# Mutating an antibody against a DUF465 protein

The target is a DUF465 domain-containing protein from Burkholderiales. Its binding site is mostly helical, with acidic residues and arginines interspersed among leucines and alanines.

Target sequence: MNMRRANLAFAPPPLDSNLHSLSRQLIELRIEHADLDATIDRLAEASPQDELLLRRLKKRRLALRDQITRVENMLDPREPA

Starting antibody Fv: VH: EVQLVESGGGLVQPGGSLRLSCAASGFTLGPYFIHWVRQAPGKGLEWVASIDLHVDYTSYADSVKGRFTISADTSKNTAYLQMNSLRAEDTAVYYCARFSFDSLDYWGQGTLVTVSS VL: DIQMTQSPSSLSASVGDRVTITCRASQSISKWLAWYQQKPGKAPKLLIYSASSLQSGVPSRFSGSRSGTDFTLTISSLQPEDFATYYCQQSLKTRLTFGQGTKVEIK

Backbone model:
């Protein structure tokens, strides 16, 4: 498994210390996740599939979901609306 | 305001090299496929190369494979196209464009590369 | 690679005309086709994605449709700012391919 150049795929962006910056970061992460979901669904329709690319994209989606959950917990830890 | 700005085009002799830059602003480049698309004078659009940094993916059109290298630098939020062994048929305006969801939603203004003796 | 065959290569029309441009894929691409508009000296601009979805900020006179591997861009009432070249593009595969373009000229 090749990591992104300089292992940037595993390094989350630096977290800002205030809630406004965290909220903005969460919006950006959710947009990235939606784009990634759409990309995986679209590329899975190809015949033949690019199976290596799809596997890497799915692994990235899992990591992104974990990152989103961590930021959500920082903003609203276990106290939904 | 998503923006992409290409630079680095110019006049070069056959066999020469150029490096194009695509500076992104208003979004983080790494999560998206970034494509280079070129257009020879008076001709249509031709896909050249693509990169997705987060999954270590690159691909190239057959006409440029082995001569061109696409790369990106997340610290500068910039993609690059290194063009070596240039030929007259590489003469074109080179665009970079962001692929989001299912289409190229933002394009740069283009940078002209002229390969001529 | 997936070939995109676009027709006509050019057409002449008057303001107010209904204009139809077609694009055929060499194999099934599902709905994964986009349409772009390009004016002289400018970068292409996205009009339609997913065969029929209108990009934000694009006038409603533009529409797209799909029948199998045949795709159509329609301009219901041509305006002066619509004289341009139009390209289709398949996005099912990351190796993108474009149609040859259709130049729409003033009659």

Structures and outcomes alike are computed rather than measured, with each effect judged by comparing predicted interfaces. Antibody residues carry H: for heavy chain or L: for light chain and are numbered sequentially, not by an antibody scheme; unprefixed numbered residues belong to the target. Each trial mutates the template, the best design so far, and is compared with it.

## Trial 1: L:p.Leu92Ser

What happens when L:Leu92, in CDR-L3, becomes serine?

Predicted affinity falls sharply, and the template stays. The leucine rests against Glu45 and Ala46, whereas the variant cannot be placed reliably on the target. A small polar side chain probably gives up packing that this particular template needs.

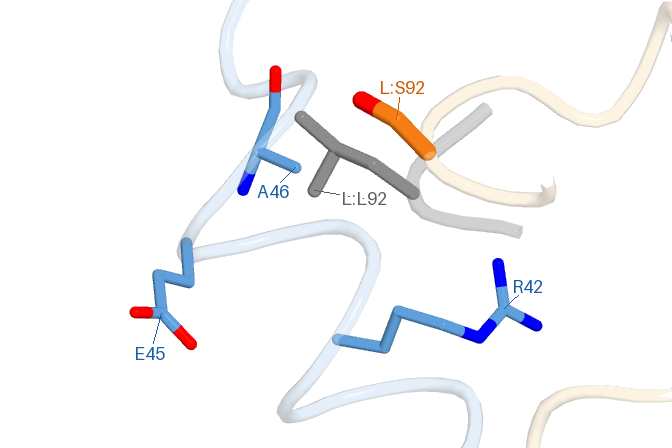
L:p.Leu92Ser beside Arg42, Glu45 and Ala46, with the old side chain gray, the new one orange and target residues blue. In every panel, a dashed line is a polar contact in that particular model; some don't hold up in repeat predictions, and the text doesn't count them.

## Trial 2: H:p.Tyr32Phe, H:p.Phe99Ile, L:p.Lys93Arg, L:p.Thr94Tyr

How do these mutations across CDR-H1, CDR-H3 and CDR-L3 fare together?

They are predicted to be very harmful and are discarded. In the template, H:Tyr32 meets Asp35, H:Phe99 meets Arg42, L:Lys93 meets Ala46 and L:Thr94 meets Leu43. The variant has no dependable binding geometry, and no single mutation can be blamed.

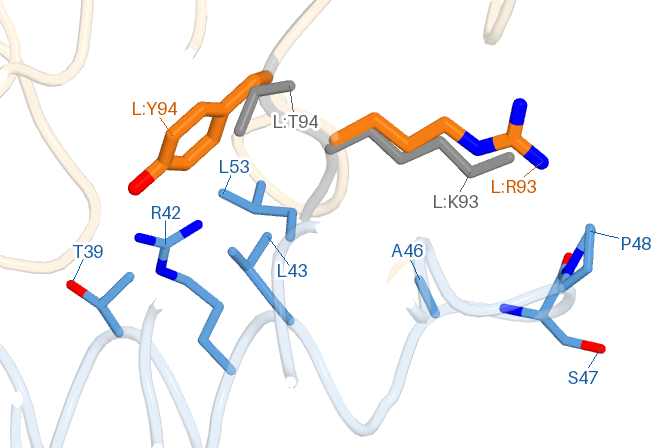
L:p.Lys93Arg and L:p.Thr94Tyr overlaid on the earlier pose, near Leu43 and Ala46.

## Trial 3: H:p.Pro31Ser, H:p.His54Asp, H:p.Asp56Gly, L:p.Leu92Ser

What if serine at L:92 accompanies these changes in CDR-H1 and CDR-H2?

The set is expected to reduce affinity greatly and is dropped. It alters the residues facing Glu32 (H:Pro31), Arg60 (H:His54), Arg56 (H:Asp56), and Glu45 and Ala46 (L:Leu92). The new contacts are too uncertain to read. The light-chain serine might explain the loss by itself, so the others remain unjudged.

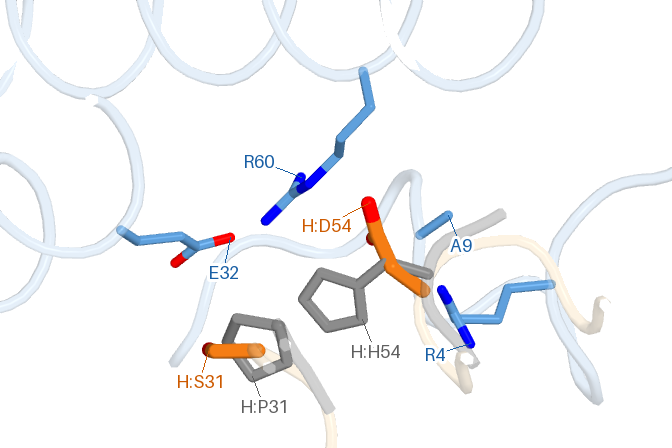
H:p.His54Asp and H:p.Pro31Ser overlaid on the earlier pose, near Glu32 and Arg60.

## Trial 4: L:p.Trp32Ser

What follows from exchanging L:Trp32 in CDR-L1 for serine?

Predicted affinity falls steeply, so tryptophan remains. Its indole lies against Arg42 and Glu45 and hydrogen-bonds to Glu45. With serine, no convincing complex emerges, plausibly because its short side chain supplies neither the broad surface nor the reach.

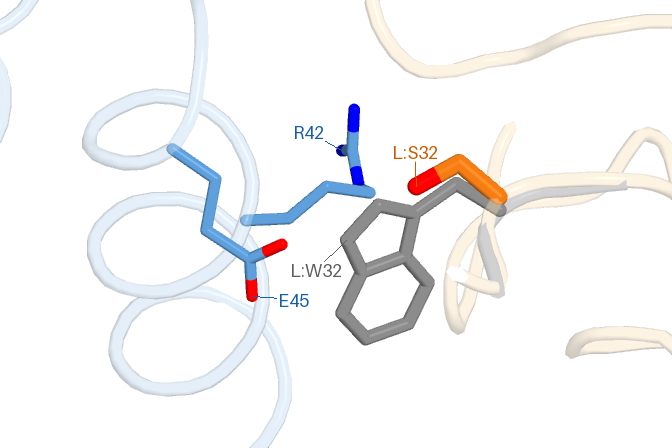
L:p.Trp32Ser overlaid on the earlier pose, beside Arg42 and Glu45.

## Trial 5: H:p.Ser100Tyr

How does tyrosine compare with serine at H:100, in CDR-H3?

It is predicted to be helpful and enters the template. Serine hydrogen-bonds to Asp35, while tyrosine packs against both Asp35 and Ile31. Covering more of the helix, including a hydrophobic side chain, apparently outweighs the lost bond.

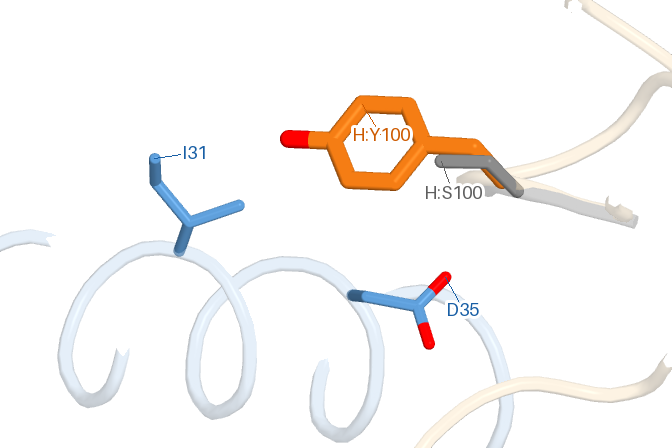
H:p.Ser100Tyr with Ile31 and Asp35.

## Trial 6: L:p.Lys93Gly

What does removing the side chain of L:Lys93 do?

The mutation is predicted to be harmless, but offers no clear gain and is not kept. In this template the lysine only grazes Leu43, Ala46 and Ser47, and glycine grazes Leu43, so there seems little to lose. Elsewhere, H:Pro31 and H:Asp52 gain polar contacts with Arg60, while H:Phe101 leaves Ala34.

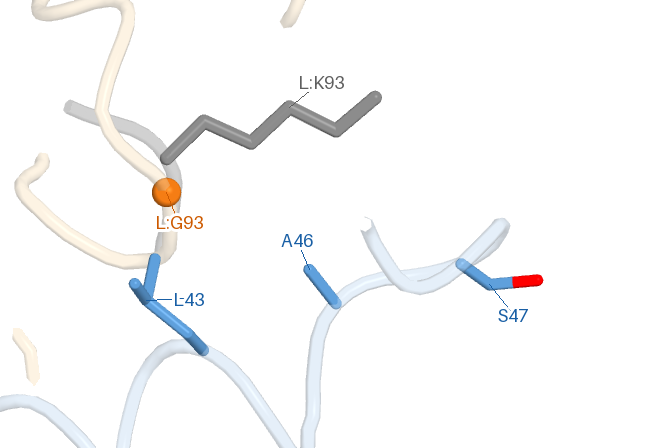
L:p.Lys93Gly near Leu43, Ala46 and Ser47.

## Trial 7: H:p.Pro31Tyr, H:p.Phe99Trp, H:p.Phe101Thr, L:p.Lys93Tyr

What comes of redistributing aromatic rings in this way?

A large fall in predicted affinity rules the set out. H:Phe101 normally covers Ala34, Asp35 and Ala38 while its backbone bonds to Asp35 and Arg42. Threonine may undo that fit, or the bulkier residues may crowd Glu32 (H:31), Arg42 (H:99) or Ala46 (L:93). Without a trustworthy structure, both remain guesses.

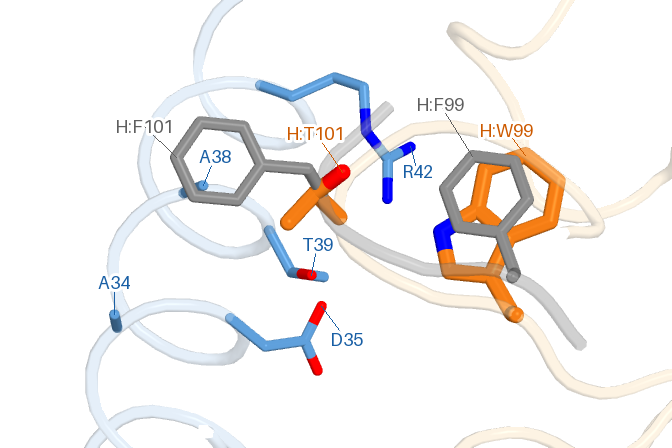
H:p.Phe101Thr and H:p.Phe99Trp with Ala34, Asp35, Ala38 and Arg42.

## Trial 8: H:p.Asp52Tyr

What happens when H:Asp52, in CDR-H2, becomes tyrosine?

Predicted affinity rises, and the variant becomes the template. Aspartate scarcely reaches Leu57, whereas tyrosine packs against it; a ring likely suits leucine better than a charge does. H:His54 also gains a hydrogen bond to Glu32, although packing is lost between H:Tyr32 and Asp35, H:Phe33 and Leu53, and H:Tyr100 and Ile31.

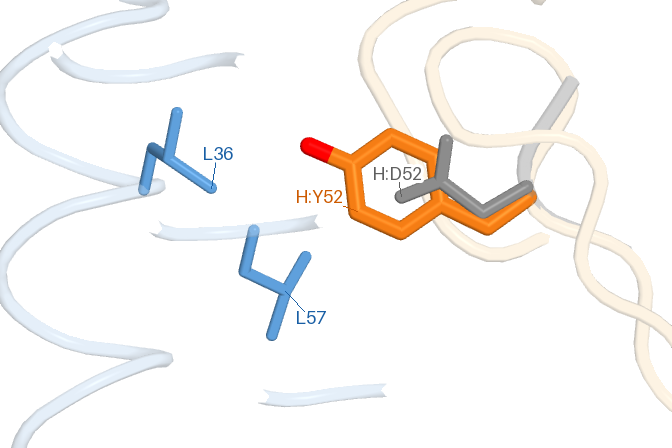
H:p.Asp52Tyr beside Leu36 and Leu57.

## Trial 9: L:p.Trp32Leu

How does leucine fare in place of L:Trp32?

It is predicted to be very harmful and is rejected. Leucine cannot donate the indole's hydrogen bond to Glu45 or offer Arg42 a flat face, and the variant's placement is uncertain. Together with the serine result, this suggests that neither polarity nor hydrophobicity alone suffices.

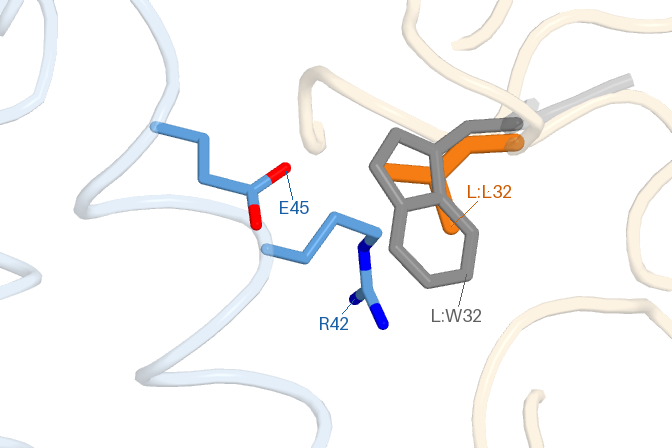
L:p.Trp32Leu with Arg42 and Glu45.

## Trial 10: H:p.Phe99Val

What is the effect of shrinking H:Phe99 to valine?

Predicted affinity holds about level, and the template keeps phenylalanine. Packing against Arg42 dwindles to a light touch, but H:Asp102 now leans on Arg42 and H:Phe33 on Leu43. These contacts may compensate for the missing ring.

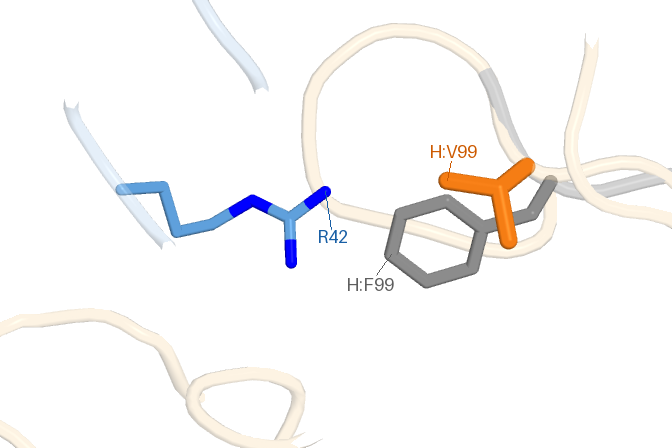
H:p.Phe99Val beside Arg42.

## Trial 11: H:p.Tyr57Ile

What does isoleucine do in place of H:Tyr57, in CDR-H2?

It is expected to leave affinity much the same and is not adopted. Tyrosine packs against Leu53; isoleucine reaches Arg56 and Leu57 too. H:Tyr52 and H:His54 add contacts with Glu32, but H:Val55 loses Leu57. Wider contact need not improve a design.

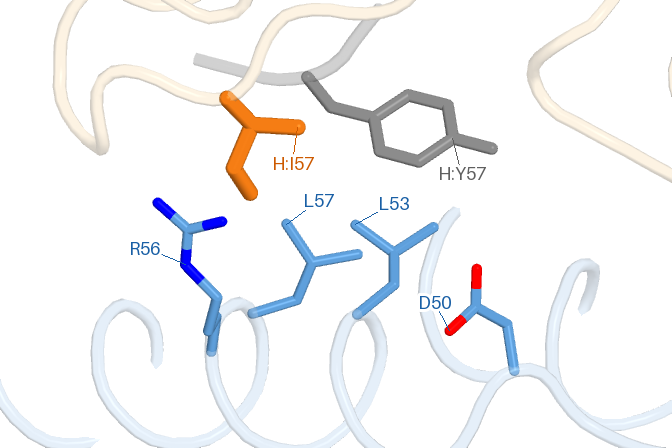
H:p.Tyr57Ile among Asp50, Leu53, Arg56 and Leu57.

## Trial 12: L:p.Leu92Pro

What if L:Leu92 becomes proline?

This is expected to reduce affinity severely, so leucine stays. Its packing against Glu45 and Ala46 gives way to faint contacts with Arg42, Leu43 and Ala46, although L:Gln27 gains a hydrogen bond to the Ser47 backbone. Proline may both remove useful surface and constrain the loop.

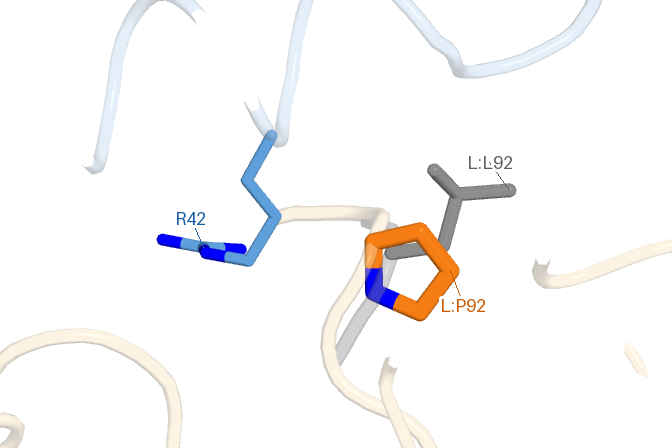
L:p.Leu92Pro near Arg42, with the old binder overlaid on the new pose.

## Trial 13: H:p.Val55Tyr, H:p.Asp56Glu, H:p.Phe99Asp, H:p.Tyr100Asn

How do larger CDR-H2 residues combine with smaller, more polar CDR-H3 residues?

Predicted affinity falls far below that of the template, which is retained. There, H:Val55 nestles against Arg56, Leu57 and Arg60, and both it and H:Asp56 make backbone hydrogen bonds with Arg56. H:Phe99 covers Arg42, and H:Tyr100 covers Asp35. Crowding in one loop or lost packing in the other could be responsible, but the variant yields no reliable arrangement to inspect.

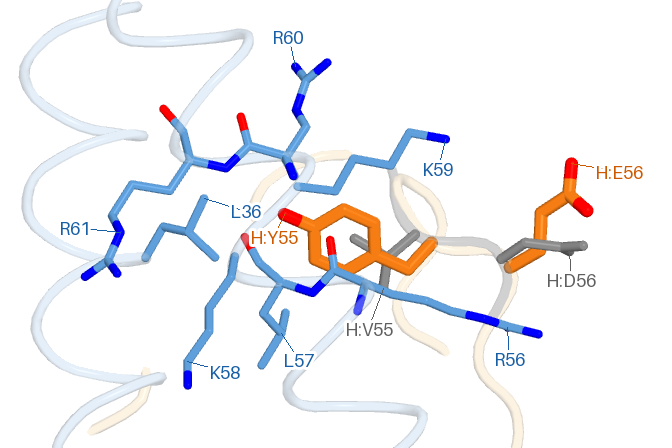
H:p.Val55Tyr and H:p.Asp56Glu overlaid on the earlier pose, near Arg56, Leu57 and Arg60.

## Trial 14: H:p.Phe33Tyr

What does adding a hydroxyl to H:Phe33, in CDR-H1, do?

The mutation is predicted to be harmful and is left out. Phenylalanine brushes Thr39 and Leu53; tyrosine brushes Asp35, Leu36, Thr39 and Leu57. These marginal contacts do not explain the loss.

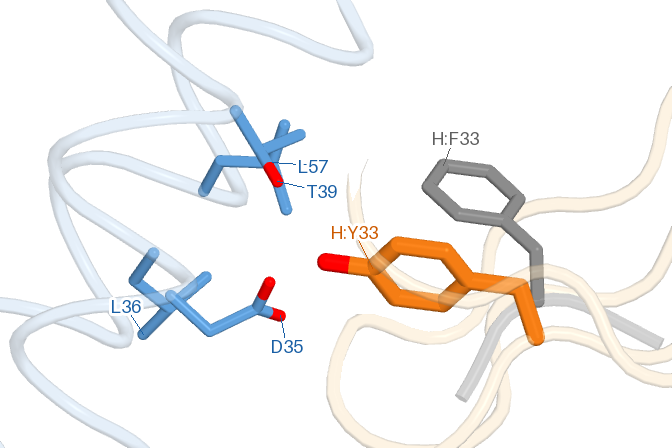
H:p.Phe33Tyr near Asp35, Leu36, Thr39 and Leu57, with the old binder overlaid on the new pose.

## Trial 15: H:p.Pro31Gly, H:p.His54Phe, L:p.Leu92Ser, L:p.Lys93Gly

How do these mutations across CDR-H1, CDR-H2 and CDR-L3 fare together?

They are expected to enhance affinity, and all four join the template. The antibody shifts on the target. H:Gly31 and L:Ser92 largely surrender their predecessors' packing, and H:Phe54 stays against Arg60 without histidine's hydrogen bonds to Glu32 and Arg60. L:Gly93 trades lysine's contact with Ala46 for a backbone hydrogen bond to Arg42. Meanwhile H:Tyr32 settles onto Glu32 and Asp35, and H:Glu1 approaches the like-charged Glu28.

Serine at L:92 is predicted to be very harmful alone in the starting design, so context appears to matter. The neighbouring glycine may let the loop find another fit, but no mutation can be credited individually.

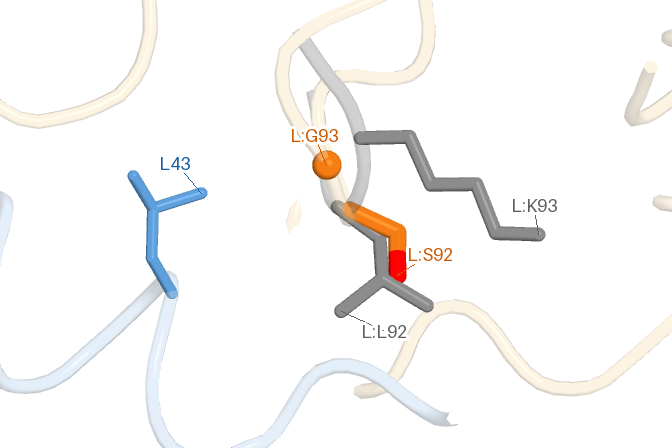
L:p.Leu92Ser and L:p.Lys93Gly near Leu43, with the old binder overlaid on the new pose.

## Trial 16: H:p.Asp102Gly

What follows when H:Asp102, in CDR-H3, becomes glycine?

Predicted affinity hardly moves, and the template is unchanged. Either residue only skims Arg42, suggesting that this negative charge contributes little. H:Phe101 loses its backbone bond to Arg42 without an evident net cost.

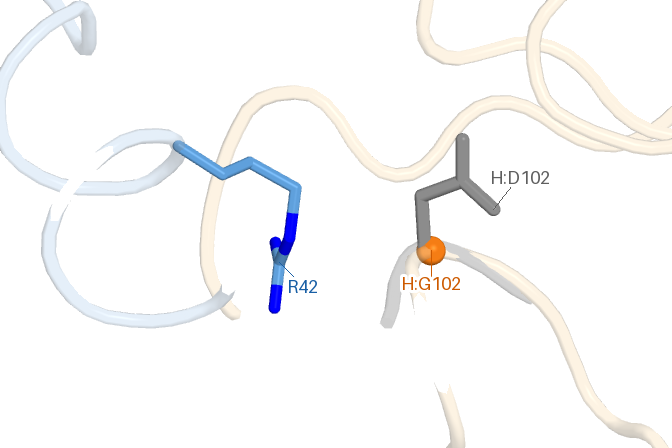
H:p.Asp102Gly beside Arg42.

## Trial 17: H:p.Tyr32Arg, H:p.Phe33Tyr, H:p.Asp56Tyr, L:p.Gly93Asn

What results from changing adjacent CDR-H1 residues along with H:Asp56 and L:Gly93?

The combination is predicted to be very harmful and is set aside. H:Arg32 loses tyrosine's packing against Glu32 and Asp35, and H:Tyr33 loses Thr39. The backbone bonds from H:56 to Arg56 and from L:93 to Arg42 also disappear. The antibody repositions, bringing H:Phe54 against Leu36 and Leu64 and bonding H:Tyr57 to Asp50, which apparently cannot offset such widespread losses.

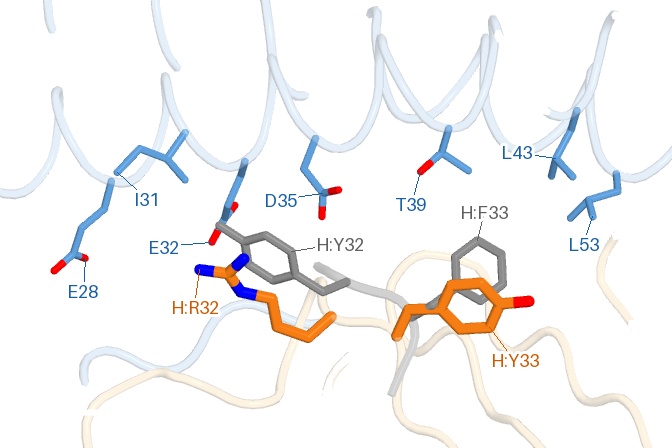
H:p.Tyr32Arg and H:p.Phe33Tyr with Ile31, Glu32, Asp35 and Thr39.

## Trial 18: H:p.Asp56Gly

How does glycine alone fare in place of H:Asp56?

It is predicted to be harmless but no real improvement, so aspartate stays. The backbone hydrogen bond to Arg56 survives, as fits a contact that needs no side chain at H:56. H:Tyr52 additionally meets Leu36.

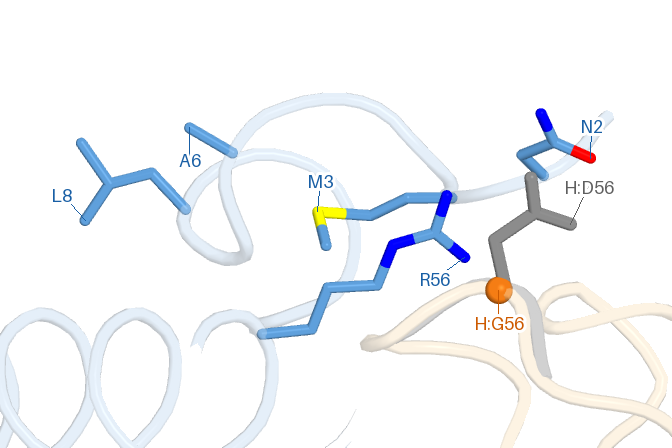
H:p.Asp56Gly with Arg56 and the target's N-terminal Asn2, Met3, Ala6 and Leu8.

## The resulting design

The best design is the template from trial 15, with predicted affinity far above the start and a confidently modelled interface. It carries H:p.Pro31Gly, H:p.Asp52Tyr, H:p.His54Phe, H:p.Ser100Tyr, L:p.Leu92Ser and L:p.Lys93Gly.

Its sequence: VH: EVQLVESGGGLVQPGGSLRLSCAASGFTLGGYFIHWVRQAPGKGLEWVASIYLFVDYTSYADSVKGRFTISADTSKNTAYLQMNSLRAEDTAVYYCARFYFDSLDYWGQGTLVTVSS VL: DIQMTQSPSSLSASVGDRVTITCRASQSISKWLAWYQQKPGKAPKLLIYSASSLQSGVPSRFSGSRSGTDFTLTISSLQPEDFATYYCQQSSGTRLTFGQGTKVEIK

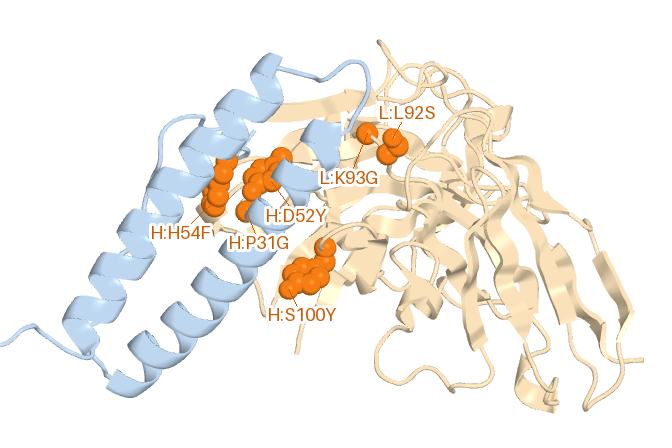
The whole final complex, with the target pale blue, the binder pale orange and side chains that differ from the start as orange spheres.

## What this target wants

The predictions favor aromatic packing against the helices, even over charged residues. The clearest cases are tyrosine at H:100 against Ile31 and Asp35, tyrosine at H:52 against Leu57, and tryptophan at L:32 against Arg42 and Glu45. H:Tyr32, H:Phe54, H:Phe101 and the compact H:Val55 also carry the modelled interface, although their positions are tested only in combinations.

Arg42 and Arg56 take hydrogen bonds from the antibody backbone, and the nearby acidic side chains at H:102 and H:56 appear individually dispensable. Aliphatic residues are tolerated at H:57 and H:99.

The predictions argue against serine or leucine at L:32, tyrosine at H:33 and proline at L:92. They favor keeping leucine at L:92 unless serine arrives with its accompanying changes, here glycines at L:93 and H:31 and phenylalanine at H:54, on a template bearing both new tyrosines.